Changing a minibinder against a bacterial YbaB/EbfC protein

The target is a bacterial nucleoid-associated protein of the YbaB/EbfC family.

Target sequence: MFGKMKDLYDFQKKAREIQKQLRAEIIEKKVGAVKVIINGEQKIQSVEIDPEMIDLDKISELEGDVKSAVEQAVAESQKIAGDKMKDITGGLGLPGM

Starting binder sequence: QFLFSSNKFRVRIALKLLKYFHKYYKKQIKKYRKQGKKDKEGRRELKEEFKTFLKFIRKILNQ

Predicted starting complex, target first:
């Protein structure tokens, strides 16, 4: 009972710390005129679009750049979150977690 | 995936609005040509409208 409850408490404490670290992680992706900044919880912090880099005859390229920048940022955020969760479960020695 | 759903909705709206502006731009350029306005002058005026439009797009995406 004692050892098992302490292990669960330590896991919850580490998980909360990882969540705080993810919120503080900043992921920046730049595609063409678009710069997307999200955090490790995939919350958009800002999207910047430089109008001077945009040819209005080719606005379809801007559409693709927005989509690509967001997709790349989300993919990196998912990798960082996954890597940090592996560290937590591996550090506790809990197989299958 | 579930964590992307809120961002996906805002991105979809932003992309639809960009397509709308693109159609508006093409229509306005044709209108200016019929009025005898030079393409460089029409594009400059529409670029200023686009800058204002982009502020609106960024507000949607940055919520």
């Amino acid at each position: 009972m004692f050892g098992k409850m302490k292990d669960l408490y330590d896991f919850q404490k580490k998980a909360r710390e990882i969540q705080k670290q993810l919120r503080a992680e900043i992921i920046e992706k730049k595609v063409g005129a678009v710069k997307v900044i999200i955090n490790g919880e995939q919350k958009i912090q800002s999207v910047e679009i430089d109008p001077e880099m945009i040819d209005l005859d080719k606005i379809s390229e801007l559409e693709g750049d927005v989509k690509s920048a967001v997709e790349q940022a989300v993919a990196e955020s998912q990798k960082i979150a996954g890597d940090k969760m592996k560290d937590i479960t591996g550090g506790l020695g809990l197989p299958g977690m | 995936q579930f964590l992307f759903s809120s961002n996906k909705f805002r991105v979809r709206i932003a992309l639809k609005l960009l397509k709308y502006f693109h159609k508006y731009y093409k229509k306005q350029i044709k209108k200016y040509r019929k009025q005898g306005k030079k393409d460089k002058e029409g594009r400059r005026e529409l670029k200023e409208e686009f800058k204002t439009f982009l502020k609106f797009i960024r507000k949607i995406l940055n919520q």

Every structure and binding outcome here is a prediction from modelled complexes, not a measurement.

Q: The first step changes the starting binder, our baseline until something beats it. Its Leu61, in the second helix, rests against the target's Val47. Tell me whether the L61Q variant is predicted to gain or lose affinity.

A: It loses a great deal of predicted affinity, and no reliable bound structure emerges. A polar amide probably makes a poor substitute for leucine against a hydrophobic valine. Leu61 stays.

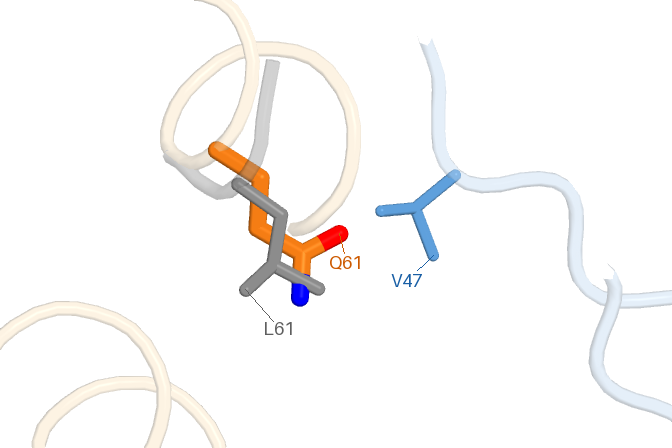
L61Q near the target's Val47, overlaid on the baseline's pose, with the old side chain gray, the new one orange and target residues blue. Here and below, any dashes link polar atoms that lie close in one sampled model; some don't hold up in repeat predictions, and the text doesn't count them.

Q: The binder's Phe4, in its opening loop, lies against the target's Val74. Rate the predicted effect of F4V: helps, hurts, or neutral?

A: Neutral. The valine only grazes the target's Glu41 and Gln42, so the aromatic contact seems to contribute little. The baseline is unchanged.

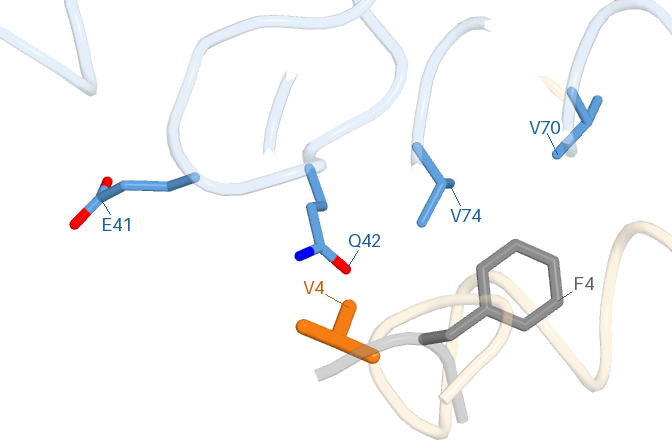
F4V with the target's Glu41, Gln42, Val70 and Val74.

Q: This step combines L18M, F21I, Y25Q and L61Y. In the binder's first helix, Leu18 meets the target's Leu62 and Glu63, Phe21 meets Ile59, and Tyr25 covers Leu56 and Asp57, hydrogen bonding to the latter. Binder Leu61 touches target Val47. Would you kindly say whether the variant is predicted to bind more tightly or more loosely than the baseline?

A: Far more loosely, with no dependable model of the complex. Reshaping so much of the hydrophobic face may spoil the fit, but no single change can be blamed. None is kept.

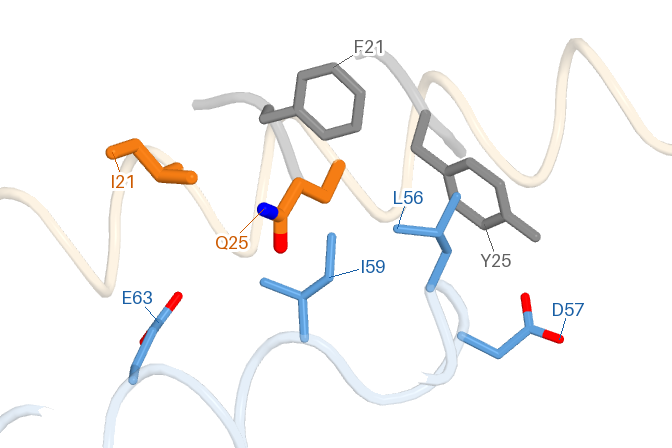
Y25Q and F21I overlaid on the baseline's pose, with the target's Leu56, Asp57, Ile59 and Glu63.

Q: The binder's Leu54, in the second helix, nestles against the target's Ile49 and Pro51. Would the L54Y variant be expected to bind more weakly than the baseline, or more strongly?

A: More weakly, most likely, and its placement on the target is uncertain. Tyrosine's rigid ring and polar tip may not fit a hydrophobic spot that suits leucine. Leu54 remains.

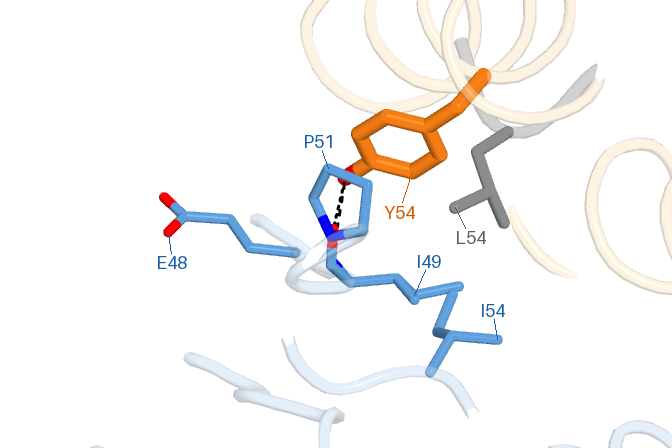
L54Y with the target's Glu48, Ile49, Pro51 and Ile54.

Q: Next come N7D, Y25M, I57Y and N62Y together. Binder Asn7 hydrogen bonds to the target's Gln42 backbone and touches Ile44, while binder Tyr25 holds target Leu56 and Asp57. Binder Ile57 brushes target Ile49, and binder Asn62 touches target Ser46 and bonds to the Val47 backbone. Does predicted affinity rise or fall?

A: It falls sharply, and no trustworthy pose is found. Lost hydrogen bonds or crowding by the new tyrosines could be responsible, but this step cannot separate them. All are dropped.

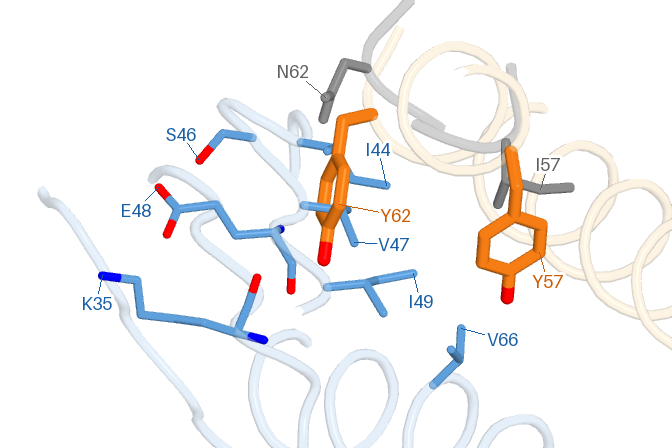
N62Y and I57Y overlaid on the baseline's pose, with the target's Lys35, Ile44, Ser46, Val47, Glu48, Ile49 and Val66.

Q: The binder's Lys19, in the first helix, leans on the target's Glu63 and shares a backbone hydrogen bond with it. Does K19H help, hurt, or do neither in the prediction?

A: Neither. Histidine gives up the side-chain packing but retains the hydrogen bond, suggesting that lysine itself is not essential. The baseline keeps Lys19.

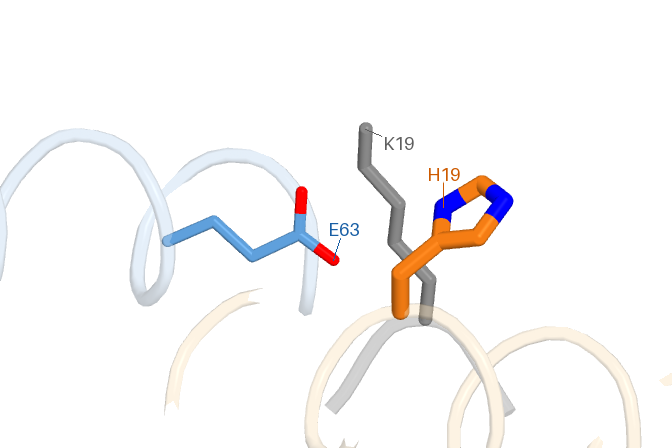
K19H beside the target's Glu63.

Q: The binder's Arg58, in the second helix, only skims the target strand at Val47, Glu48 and Ile49. Could you tell me whether R58E is predicted to bind more tightly or more loosely?

A: More tightly, and it becomes the baseline. Glu58 forms a hydrogen bond to the backbone of target Ile49. A carboxylate can accept a bond from an exposed backbone NH, which arginine's side chain cannot, and that probably outweighs bringing a negative charge near target Glu48.

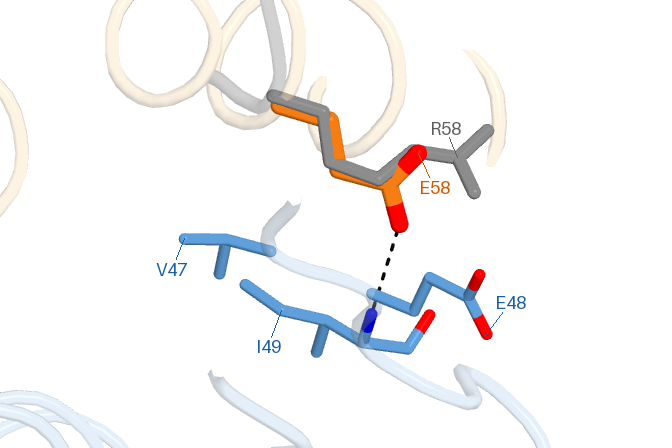
R58E with the target's Val47, Glu48 and Ile49.

Q: The binder's Lys47, in the second helix, hydrogen bonds to the backbone of target Pro51 and Ile54 and lies along Pro51 and Leu56. Would K47R make predicted binding weaker or stronger?

A: Probably neither; the two are roughly equal. Arginine preserves the backbone bonds and the Leu56 contact, though not the packing against Pro51. Either long, positive side chain seems able to reach these carbonyls. Lys47 stays.

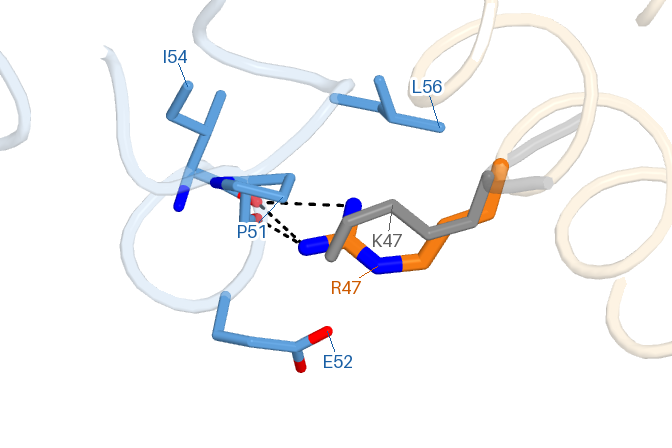
K47R with the target's Pro51, Glu52, Ile54 and Leu56.

Q: The binder's Tyr25 covers the target loop at Leu56 and Asp57 and hydrogen bonds to Asp57. Tell me whether Y25M, now on its own, gains or loses predicted affinity.

A: It loses affinity in the prediction. Methionine touches target Ile59 instead, and binder Lys47 loses its bond to the target's Ile54 backbone. New contacts from binder His22 to target Ser60 and binder Phe50 to target Leu62 do not compensate. Tyrosine's ring and hydroxyl probably secure this loop together, and Tyr25 is retained.

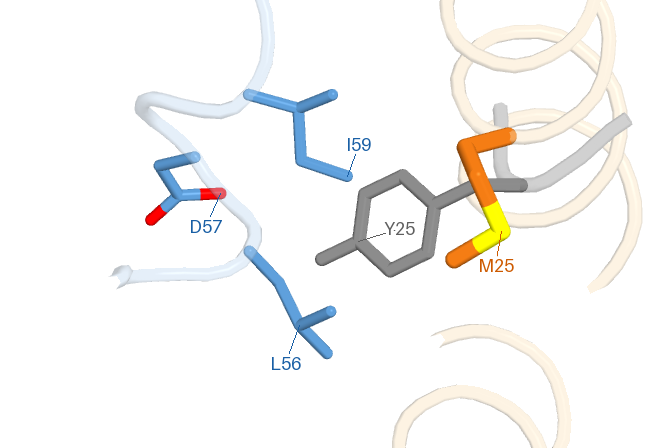
Y25M with the target's Leu56, Asp57 and Ile59.

Q: Return to the binder's Lys47, which bonds to the target backbone at Pro51 and Ile54 and rests on Pro51 and Leu56. Rate K47N: predicted to help, hurt, or be neutral?

A: It hurts badly, leaving no credible bound model. Asparagine can donate hydrogen bonds, but it is short and uncharged. Since arginine is tolerated, reach, positive charge or both probably matter. The change is discarded.

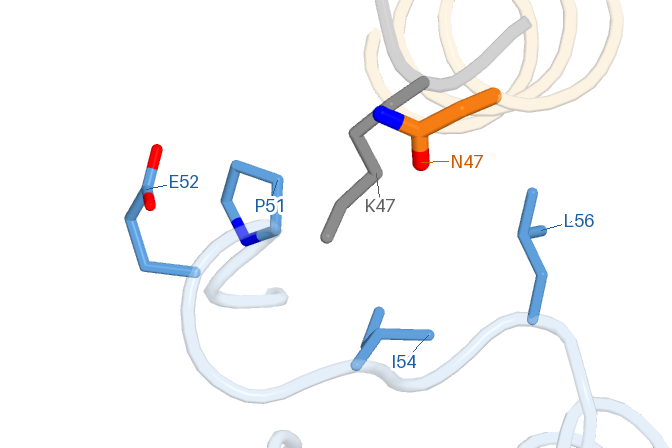
K47N with the target's Pro51, Glu52, Ile54 and Leu56.

Q: The binder's Leu15, in the first helix, sits against Glu63 and Val66 on a target helix. Would you be so kind as to say whether L15F is expected to bind more tightly or more loosely?

A: More loosely, unfortunately. Phenylalanine keeps those contacts and also reaches target Lys67, so the contacts alone do not explain the loss. The ring may simply fit less comfortably between the helices. Leu15 stays.

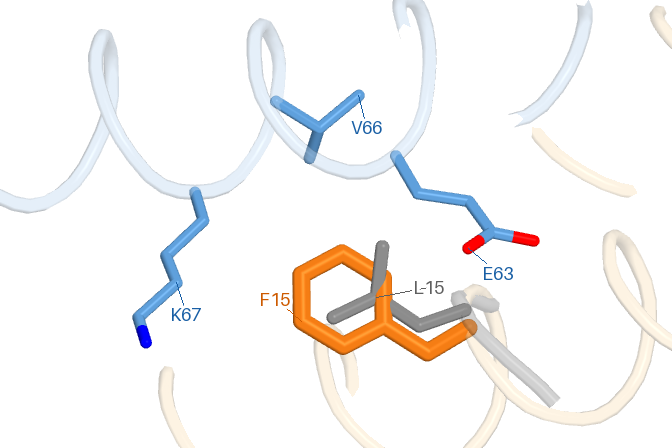
L15F with the target's Glu63, Val66 and Lys67.

Q: In the current baseline, the binder's Phe4 rests against the target's Gln42. Would F4I be predicted to bind more weakly or more strongly?

A: Roughly equally. Isoleucine makes the same contact, and as with valine, this loop position appears not to need a ring. The baseline stands.

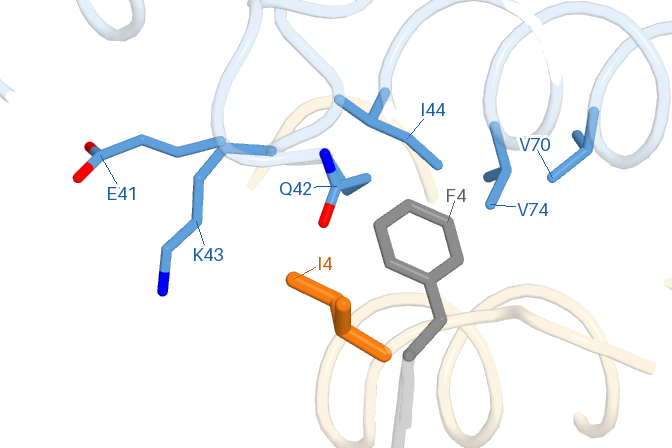
F4I with the target's Glu41, Gln42, Lys43, Ile44, Val70 and Val74.

Q: The binder's Asn62, just beyond the second helix, touches the target's Ser46 and hydrogen bonds to the Val47 backbone. Does N62S gain or lose predicted affinity?

A: It gains substantially in the prediction and becomes the baseline. Serine keeps the backbone bond and gives up the Ser46 contact, while binder Glu58 now settles against target Val47, Glu48 and Ile49. The smaller side chain probably lets this end of the helix sit closer to the strand.

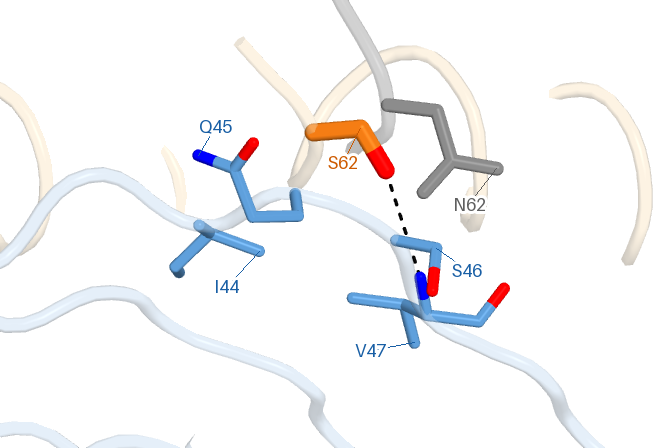
N62S with the target's Ile44, Gln45, Ser46 and Val47.

Q: The binder's Lys38, in the loop between its helices, has no consistent contact with the target. Is K38N predicted to help, hurt, or be neutral?

A: Neutral. Asparagine does not engage the target either, which is probably why the lost charge goes unnoticed. The change is not adopted.

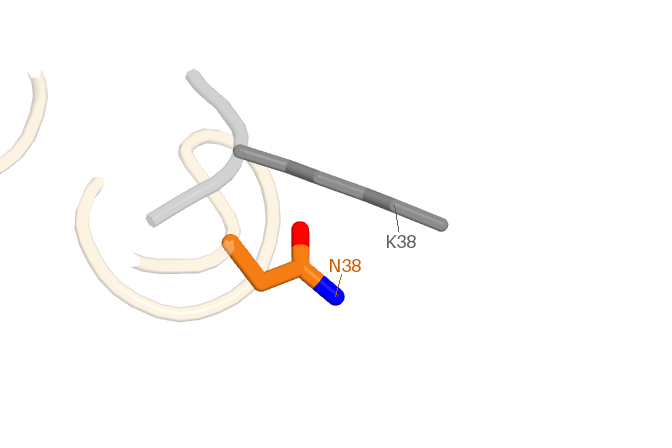
K38N, with no target residue near enough to draw.

Q: The binder's Ile57, in the second helix, makes only glancing contact with the target's Ile49. Please tell me whether I57Q is predicted to bind more tightly or more loosely than the baseline.

A: Much more loosely, and the complex can no longer be modelled with confidence. So light a contact hardly explains this. Isoleucine may support the packing between the binder's own helices or shield the hydrophobic interface, roles that glutamine would fill poorly. Ile57 is kept.

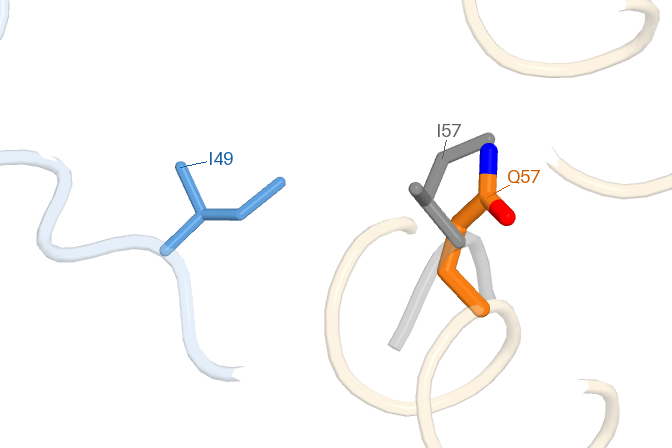
I57Q beside the target's Ile49.

Q: This step joins F9E and H22R in the first helix with D39I and T52I in the second. Binder His22 touches the target's Ile59, while the other three have no regular target contact. Would predicted binding be weaker or stronger?

A: Stronger, most likely, and all four enter the baseline. Arg22 lies along target Ile59 and Ser60 and forms a salt bridge with Glu63, while binder Lys19 loses its own bridge to that glutamate. The other new residues stay off the target. Arginine suits a hydrophobic patch beside an acid, but the gain cannot be assigned to any one change.

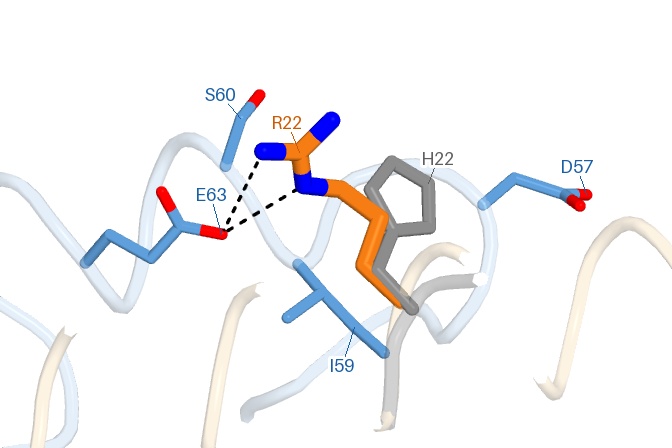
H22R with the target's Asp57, Ile59, Ser60 and Glu63.

Q: Consider F2Y, L15V, L61K and S62Q together. Binder Phe2 has no lasting target contact, and binder Leu15 now meets target Glu63, Val66 and Lys67. Binder Leu61 touches target Val47 and Val66, and binder Ser62 bonds to the Val47 backbone. Is affinity predicted to be gained or lost?

A: Lost, by a wide margin, with no convincing pose. A charge against the target's valines, less reach at binder position 15 and more bulk at 62 are all plausible causes, though none is isolated. The baseline stays.

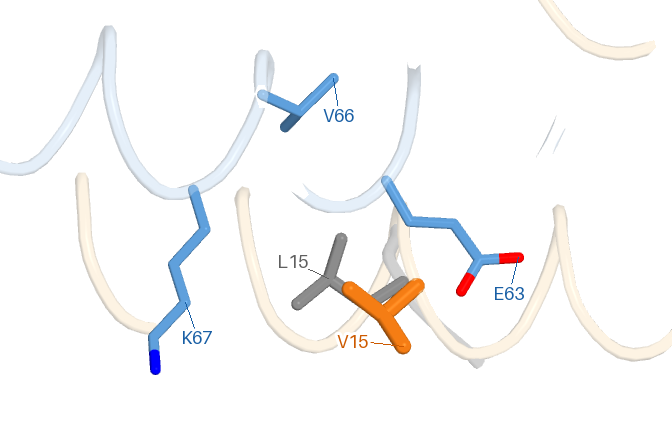
L15V overlaid on the baseline's pose, with the target's Glu63, Val66 and Lys67.

Q: Now take S5L, I39P, K47R and S62A. Binder Ser5 and Ile39 do not engage the target. Binder Lys47 grips the target around Pro51, Ile54 and Leu56, and binder Ser62 bonds to the target's Val47 backbone. Rate the set's predicted effect: helps, hurts, or neutral?

A: Neutral, and the set is not kept. Leu5 and Pro39 stay clear of the target, and Arg47 again preserves the backbone bonds. Ala62 loses its hydrogen bond but touches target Ser46. Small size may matter more there than the hydroxyl, although the accompanying changes could mask a cost.

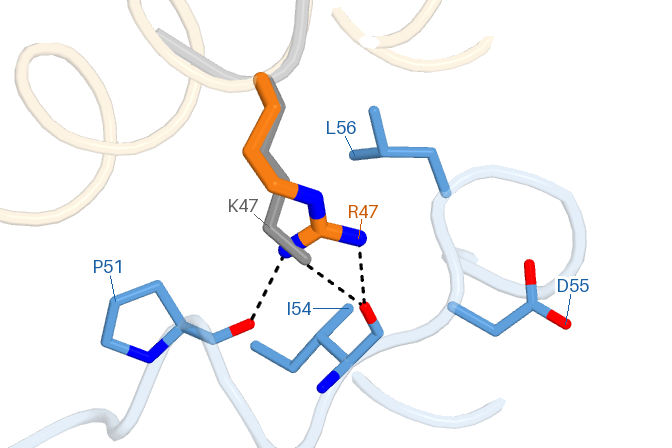
K47R with the target's Pro51, Ile54, Asp55 and Leu56.

Q: The binder's Gln1, at the tip of its opening loop, has no persistent target contact. Would you kindly say whether Q1N is expected to bind more tightly or more loosely?

A: Neither; it is predicted to bind about as well. Asparagine also stays off the target, so shortening this amide probably alters little. Gln1 remains.

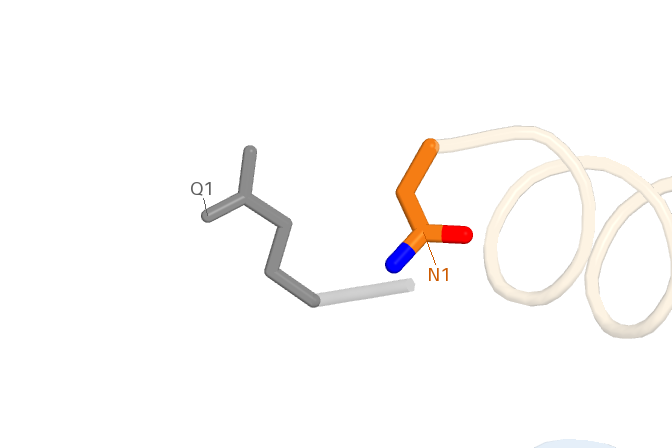
Q1N, with the old binder overlaid on the new pose and no target residue near enough to draw.

The best design carries R58E, N62S and the group F9E, H22R, D39I and T52I. It is predicted to bind far better than the starting binder, with a confidently modelled interface.

Final binder sequence: QFLFSSNKERVRIALKLLKYFRKYYKKQIKKYRKQGKKIKEGRRELKEEFKIFLKFIEKILSQ

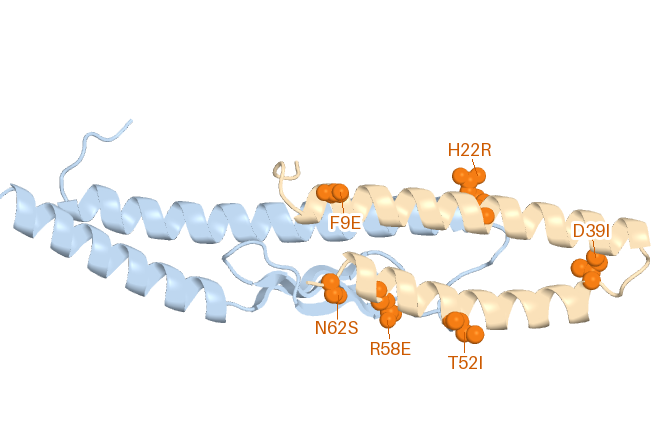
The final complex, with the target pale blue, the binder pale orange and side chains that differ from the start shown as orange spheres.

The predictions favor a hydrophobic binder face with well-fitted side chains. Binder Leu15 meets the target helix around Val66, Leu54 meets target Ile49 and Pro51, and Leu61 meets target Val47 and Val66, with binder Ile57 close by. Binder Val11, Leu18, Phe21 and Phe50 complete this face in the model, though none is tested alone.

Around that face, the predictions favor polar groups that reach the target's backbone and acids. These are glutamate at binder position 58 for the Ile49 backbone, a small residue such as serine at 62 beside Val47, lysine or arginine at 47 for the Pro51 and Ile54 backbone, and tyrosine at 25 for Asp57. Arginine at 22 pairs with target Glu63, but its benefit is seen only in combination.

Binder positions 1, 4, 19 and 38 tolerate the changes tried. The predictions argue against polar replacements at 57 and 61, aromatic rings at 15 and 54, a short neutral side chain at 47, and giving up the tyrosine at 25.